# Tuning a nanobody against AlpA

The starting design is a 125-residue nanobody, modelled against the prophage CP4-57 regulatory protein AlpA from Vibrionaceae.

Target sequence: MFLSSPQSSLLRSAQAASVLGVSKATLYKHIQMGILPASIKMGPGSVAWLESELDAVISARIAGYSESDIKELVSQITAQRKLSFKEAK

Starting nanobody: QVQLVESGGGSVQAGGSLRLSCAASGSIPRILEAGWFRQAPGKEREGVAALYSSDGSTYYANSVKGRFTVSLDNAKNTVYLQMNSLKPEDTALYYCAALILGPPSSSGDFLREYWGQGTQVTVSA

The structures are computed, and each mutation's effect is inferred from a predicted interface rather than measured. Numbering is sequential along each chain, with no antibody scheme, and residues belong to the nanobody unless marked as the target's.

CDR3 lies across the target's Tyr65 and the helix carrying its Asp69, Leu73 and Gln76. CDR1 and CDR2 meet the target helix running from Glu51 to Ala63, with CDR2 also reaching the N-terminal tail. Framework Phe37 covers target Phe2 and Leu3.

## 1. Leu32Tyr/Leu111Ser

Leu32 rests on target Ala56. Leu111 packs against target Gln76, Ile77 and Gln80, and its backbone hydrogen-bonds to that glutamine at 76.

Predicted affinity is far lower, with no reliable binding pose. Tyrosine may crowd the helix, or serine may give up too much hydrophobic contact.

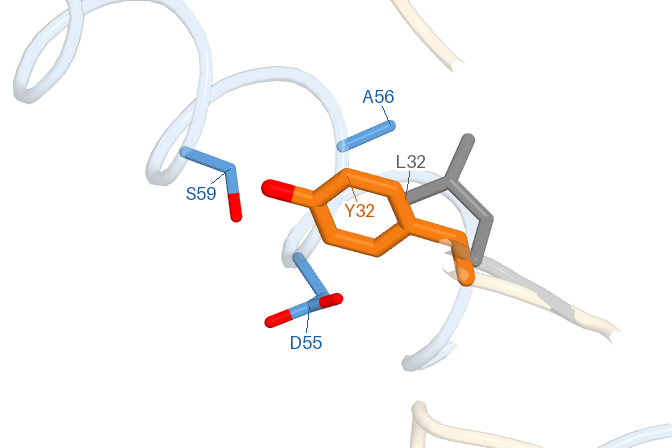
Leu32Tyr laid onto the earlier pose near target Asp55, Ala56 and Ser59, with the old side chain gray, the new one orange and target residues blue. Only one of the repeated predictions is pictured each time, with dashes for its possible hydrogen bonds; a bond that most other predictions lack is treated as absent in the text.

## 2. Ser54Asp/Pro104Leu

Ser54 sits against target Glu51, Ser52 and Asp55, while Pro104 covers target Ala63, Gly64 and Tyr65.

The pair gives much lower predicted affinity and no dependable pose. Aspartate would face two acids, and losing proline could loosen CDR3.

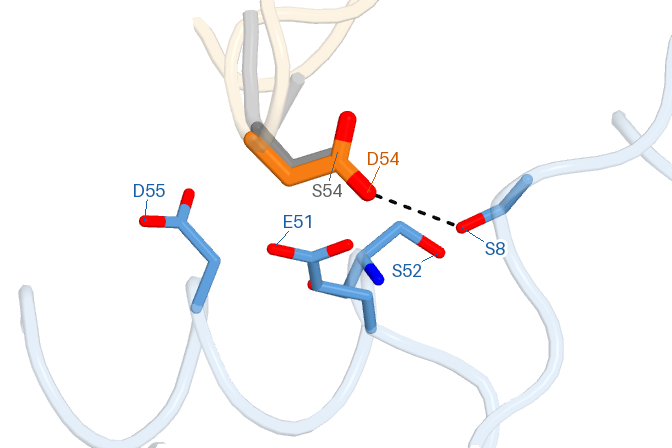
Ser54Asp with target Ser8, Glu51, Ser52 and Asp55.

## 3. Leu32Phe/Glu113Asp

Leu32 touches target Ala56. Glu113 packs on target Phe2 and hydrogen-bonds to its backbone.

Predicted affinity falls sharply, and the placement becomes uncertain. A second failure involving a ring at 32 suggests limited room, though the shorter acid at 113 could also miss its partner.

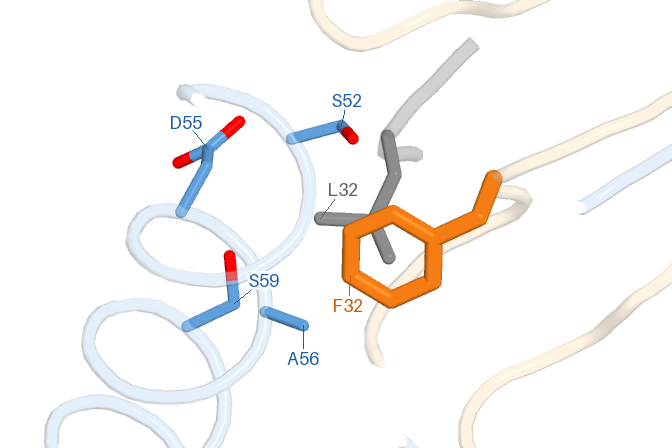
Leu32Phe with target Ser52, Asp55, Ala56 and Ser59.

## 4. Arg30Lys/Glu33Gln

Arg30 forms a salt bridge with target Asp55 and a hydrogen bond with target Ser59. Glu33 lies against target Met1.

Predicted affinity is higher, making this the running best. Lys30 keeps arginine's contacts, while Gln33 and Tyr52 both gain hydrogen bonds to the backbone of target Phe2. A neutral amide, which can donate as well as accept, plausibly suits this acid-rich site better, although neither mutation is tested alone.

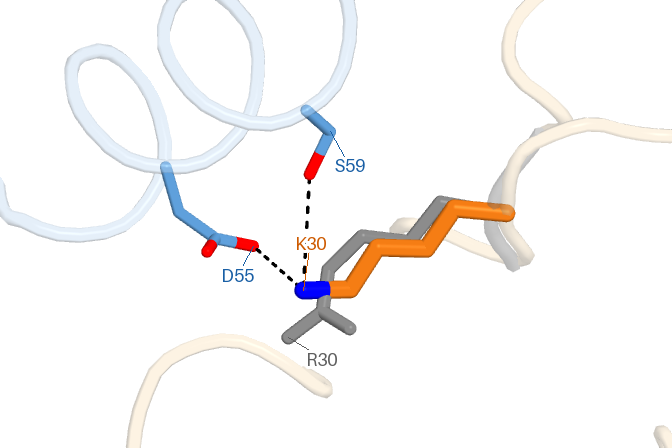
Arg30Lys with target Asp55 and Ser59.

## 5. Tyr59Trp/Phe110Trp

Tyr59 now touches target Gln7. Phe110 nestles among target Tyr65, Asp69, Glu72, Leu73 and Gln76.

This variant's predicted affinity is far lower. Both tryptophans keep most contacts, but Trp110 stops packing on target Gln76, and Ser105 loses its backbone hydrogen bond to target Asp69. The larger ring may displace CDR3, though these modest changes hardly explain so large a drop.

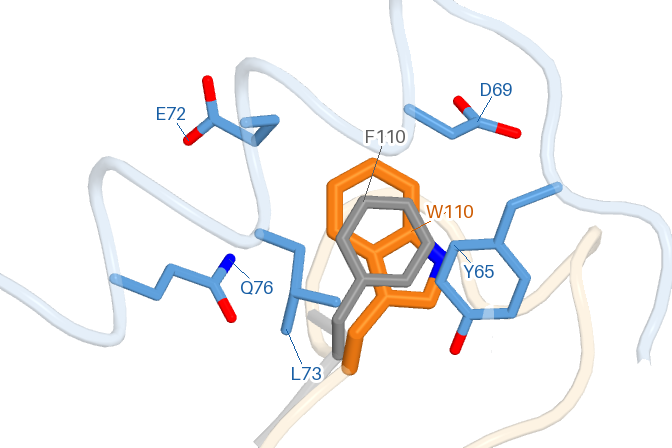
Phe110Trp with target Tyr65, Asp69, Glu72, Leu73 and Gln76.

## 6. Tyr52Asp/Ser57Lys

Tyr52 packs on target Phe2, Leu3 and Ser5 and hydrogen-bonds to the tail's backbone. Ser57 only grazes target Gln7.

Predicted affinity is about the same, so the running best stays. Asp52 makes little contact, while Lys57 hydrogen-bonds to target Ser9. Either the gain offsets the loss or the tyrosine contributes little.

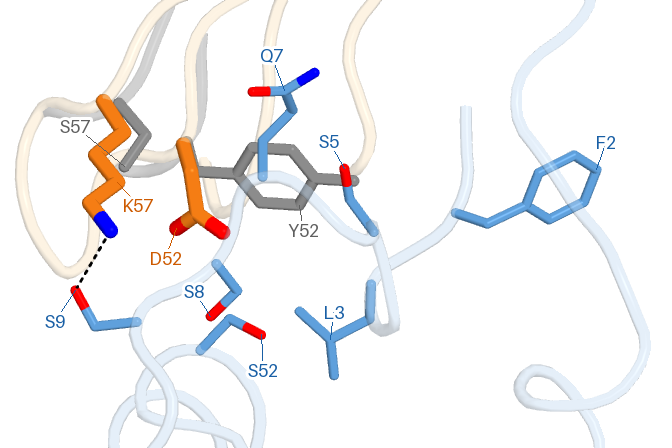
Tyr52Asp and Ser57Lys with target Phe2, Leu3, Ser5 and Gln7 to Ser9.

## 7. Tyr52Phe/Leu111Glu

Tyr52 lies along the target's tail, and Leu111 contacts target Leu73, Gln76 and Ile77.

The result is far lower predicted affinity, without a convincing pose. Since position 52 has just tolerated a more drastic change, the likelier cause is a charge on Leu111's largely hydrophobic patch.

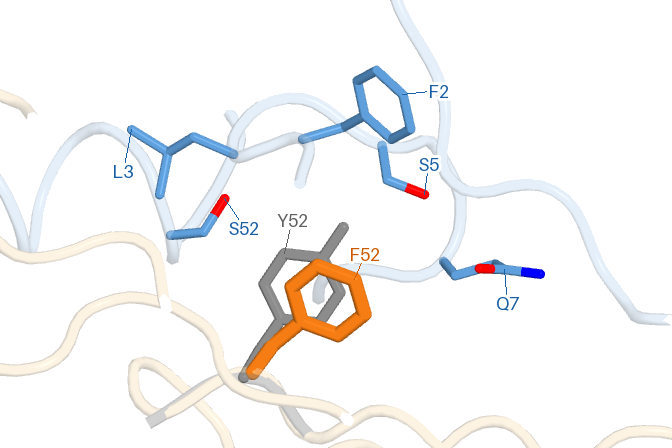
Tyr52Phe laid onto the earlier pose near target Phe2, Leu3 and Ser5.

## 8. Pro104Ser/Gly108Arg

Pro104 covers target Gly64 and Tyr65. Gly108 hydrogen-bonds through its backbone to target Gln76.

Predicted affinity is lower. Arg108 forms salt bridges with target Asp69 and Glu72, and Ser104 hydrogen-bonds to the same aspartate, but Ser105 loses its bond there. The new contacts may not repay the loss of proline's rigidity.

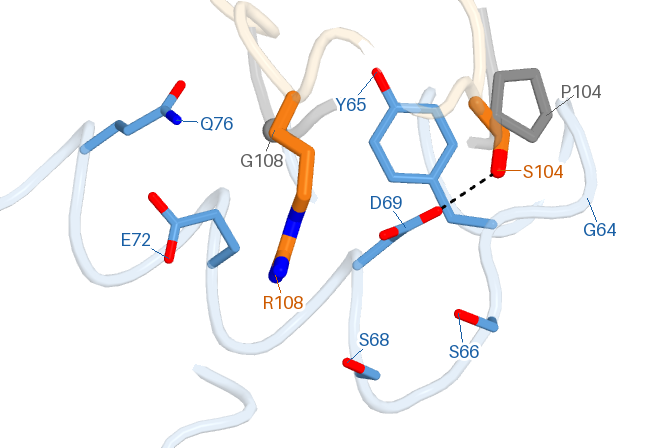
Gly108Arg and Pro104Ser with target Tyr65, Asp69, Glu72 and Gln76.

## 9. Leu99Pro/Ser105Gly

Leu99 touches target Leu3, and the backbone of Ser105 bonds to target Asp69.

A steep fall in predicted affinity follows, with no well-defined pose. Proline restricts the backbone and glycine frees it, so either could reshape CDR3.

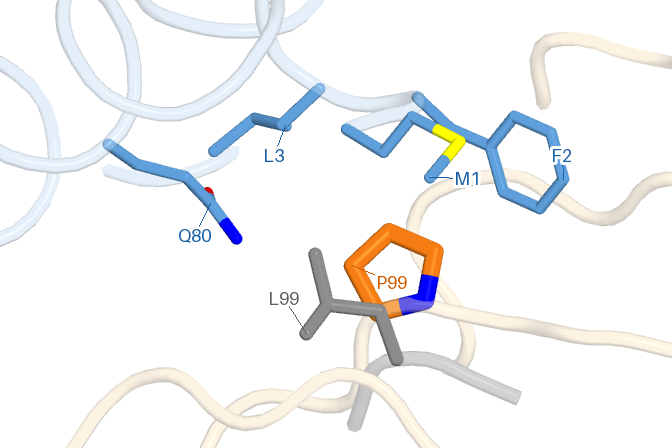
Leu99Pro with target Met1, Phe2, Leu3 and Gln80.

## 10. Pro29Leu/Gly108Arg

Pro29 rests on target Ala63, while Gly108 offers only its backbone bond to target Gln76.

Predicted affinity comes out higher, and this becomes the running best. Leu29 stays on target Ala63. Arg108 keeps the backbone bond and adds a salt bridge to target Asp69, hydrogen bonds to target Ser68 and packing on target Glu72. The pose shifts, costing Gln33 and Tyr52 their bonds to target Phe2.

Arginine seems to complement this acidic patch, which points to Pro104Ser as the liability in trial 8, although Leu29 may share the credit here.

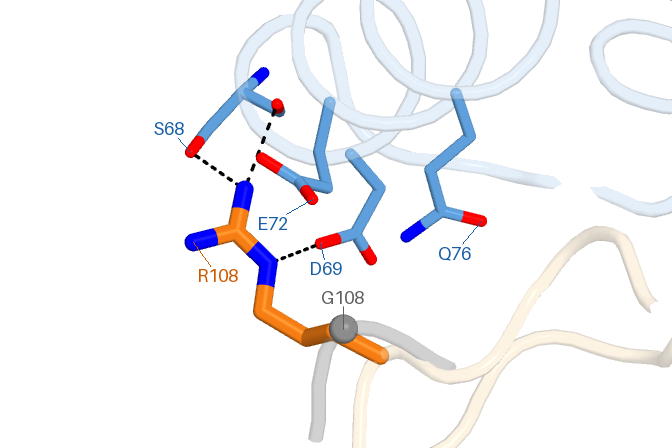
Gly108Arg with target Ser68, Asp69, Glu72 and Gln76.

## 11. Lys30Arg/Ser54Gly/Asp55Asn/Gly102Arg

Lys30 pairs with target Asp55, and Ser54 packs on target Ser52 and Asp55. The nanobody's own Asp55 hydrogen-bonds to target Ser9 but sits close to the like charge of target Glu51. Gly102 makes a backbone bond to target Tyr65.

Together they give higher predicted affinity and a new running best. Asn55 hydrogen-bonds to target Glu51 and the backbone of target Ser8. Gln33, Ser53 and Ser57 gain hydrogen bonds to target Ser52, Asp55 and Ser8, respectively. Arg30 and Arg102 keep their predecessors' bonds, and Gly54 makes only slight contact.

Turning repulsion into hydrogen bonding is a plausible explanation, with glycine perhaps letting CDR2 settle closer, but the four effects cannot be separated.

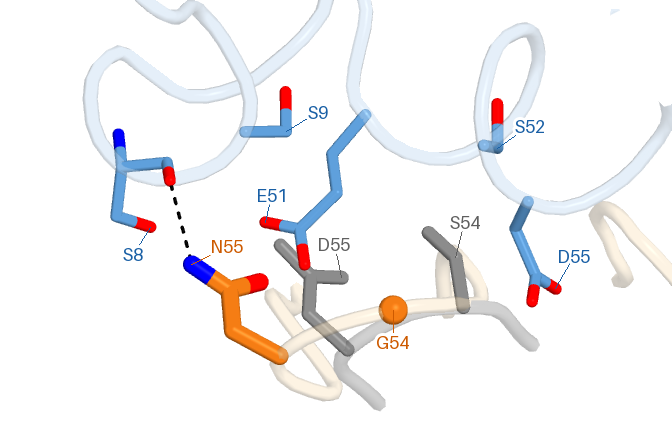
Asp55Asn and Ser54Gly with target Ser8, Ser9, Glu51, Ser52 and Asp55.

## 12. Ser57Asp/Phe110Ile

Ser57 touches target Pro6 and hydrogen-bonds to target Ser8. Phe110 still sits between target Tyr65 and the neighbouring helix.

Predicted affinity is much lower, and no trustworthy pose emerges. Isoleucine probably cannot fill the flat ring's space, and aspartate returns negative charge to CDR2.

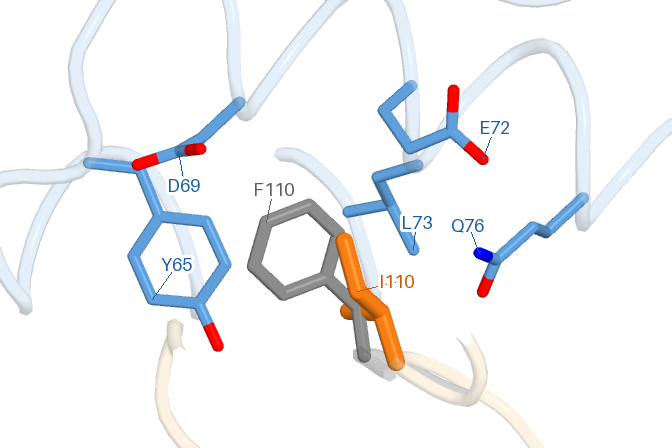
Phe110Ile with target Tyr65, Asp69, Glu72, Leu73 and Gln76.

## 13. Leu29Asp/Leu32Phe/Tyr52Phe/Leu101Val

Leu29 contacts target Ala63, Leu32 target Ala56, and Tyr52 target Pro6. Leu101 spans target Ala56 and Leu73.

The combination leaves predicted affinity far lower and the pose unresolved. A ring at 32 is again suspect, but a charge at 29 or a shorter reach at 101 could also disrupt packing.

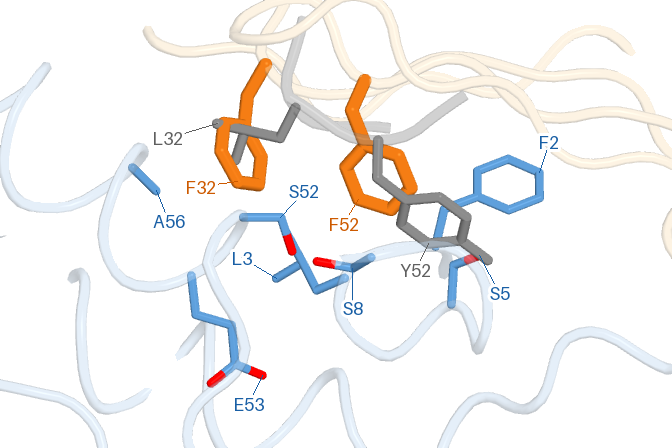
Tyr52Phe and Leu32Phe with target Phe2, Leu3, Ser52 and Ala56.

## 14. Gly54His/Leu99Gln

Gly54 brushes target Glu51 and Asp55, while Leu99 now packs on target Gln80.

Lower predicted affinity results. His54 presses against target Glu51, Ser52 and Asp55, and the hydrogen bonds from Gln33 and Ser53 disappear. Gln99 scarcely reaches target Gln80, though Leu111 picks up contact there. Bulk at 54 may prise apart the polar network.

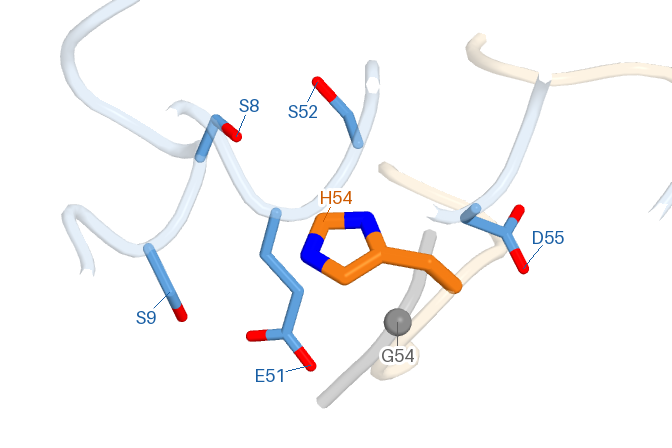
Gly54His with target Ser8, Ser9, Glu51, Ser52 and Asp55.

## 15. Leu99Trp/Ile100Val

Leu99 lies against target Gln80, and Ile100 has no consistent contact with the target.

Predicted affinity is essentially unchanged, and the running best stands. Trp99 reaches target Met1, Phe2, Glu53 and Ile77 and hydrogen-bonds to target Gln80, while Val100 stays clear. There appears to be room at 99, but the extra contacts bring no evident gain.

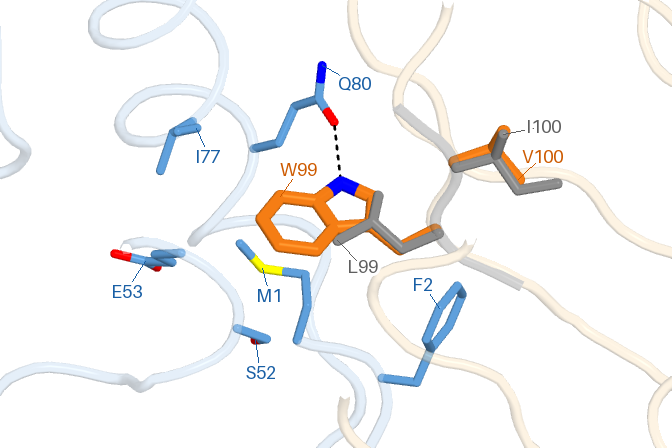
Leu99Trp and Ile100Val with target Met1, Phe2, Glu53, Ile77 and Gln80.

## 16. Ser53Gly/Asn55Asp

Ser53 hydrogen-bonds to target Asp55, and Asn55 to target Glu51 and Ser8.

Predicted affinity drops a long way. The pose shifts, Gly53 just skims target Leu50, and the new aspartate finds no stable contact. Earlier designs accommodated aspartate here, so the damage probably reflects restoring repulsion while also removing Ser53's bond.

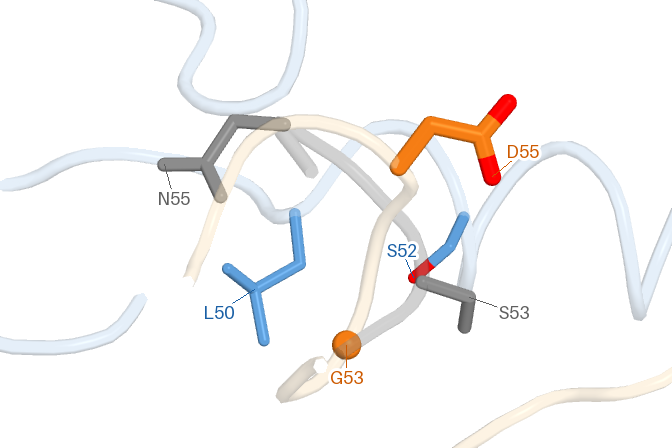
Asn55Asp and Ser53Gly near target Leu50 and Ser52, with the old binder laid onto the new pose.

## 17. Gly54Met/Phe110Glu

Gly54 lies beside target Glu51 and Asp55. Phe110 packs among target Tyr65, Asp69, Glu72, Leu73 and Gln76.

Predicted affinity is far lower, with no credible pose. Glutamate would replace aromatic packing with a charge beside two acids, and methionine may crowd CDR2.

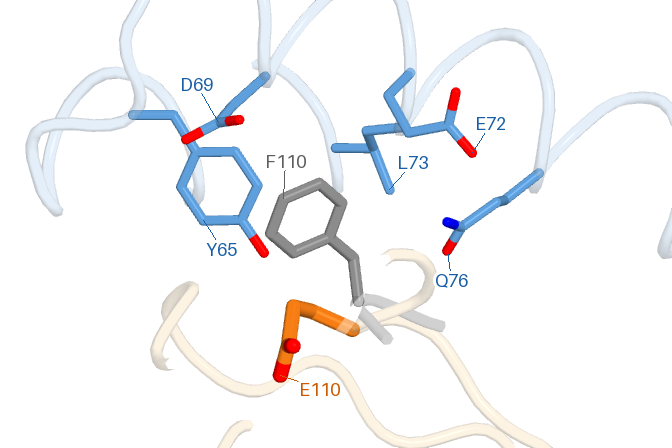
Phe110Glu laid onto the earlier pose near target Tyr65, Asp69, Glu72, Leu73 and Gln76.

## The best design

The overall best comes from trial 11, with a confidently modelled interface and far higher predicted affinity than the start. It carries Pro29Leu/Glu33Gln/Ser54Gly/Asp55Asn/Gly102Arg/Gly108Arg, with position 30 back to arginine.

Final sequence: QVQLVESGGGSVQAGGSLRLSCAASGSILRILQAGWFRQAPGKEREGVAALYSGNGSTYYANSVKGRFTVSLDNAKNTVYLQMNSLKPEDTALYYCAALILRPPSSSRDFLREYWGQGTQVTVSA

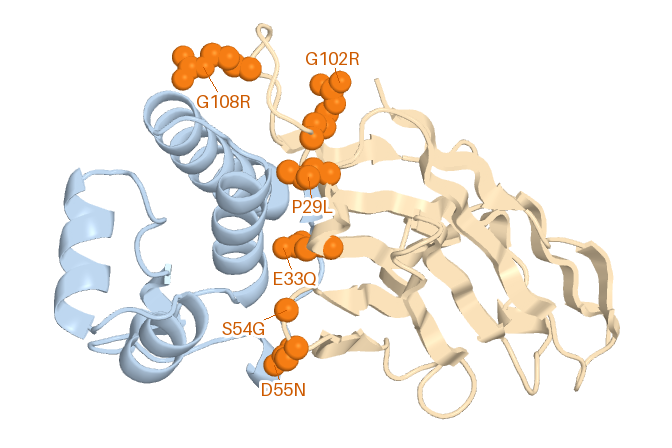
The final complex, with the target pale blue, the nanobody pale orange and side chains that differ from the start as orange spheres.

## What AlpA wants from a binder

The predictions favor hydrophobic anchors surrounded by groups that complement the target's acids, though every trial changes several positions, so individual preferences are inferences.

The anchors are Phe110 between target Tyr65 and Leu73, Leu111 on target Gln76 and Ile77, and Leu32 and Leu101 on target Ala56. Pro104 appears to brace CDR3, and Phe37 covers the target's N-terminus.

Around target Glu51, Ser52 and Asp55, the predictions favor a positive residue at 30, neutral hydrogen bonders at 33, 53 and 55, and a very small residue at 54. Arginine at 108 suits target Asp69 and Glu72.

They argue against acids at 54, 55 or 110, rings at 32, bulk at 54, polar replacements for Leu111, and losing Phe110 or Pro104.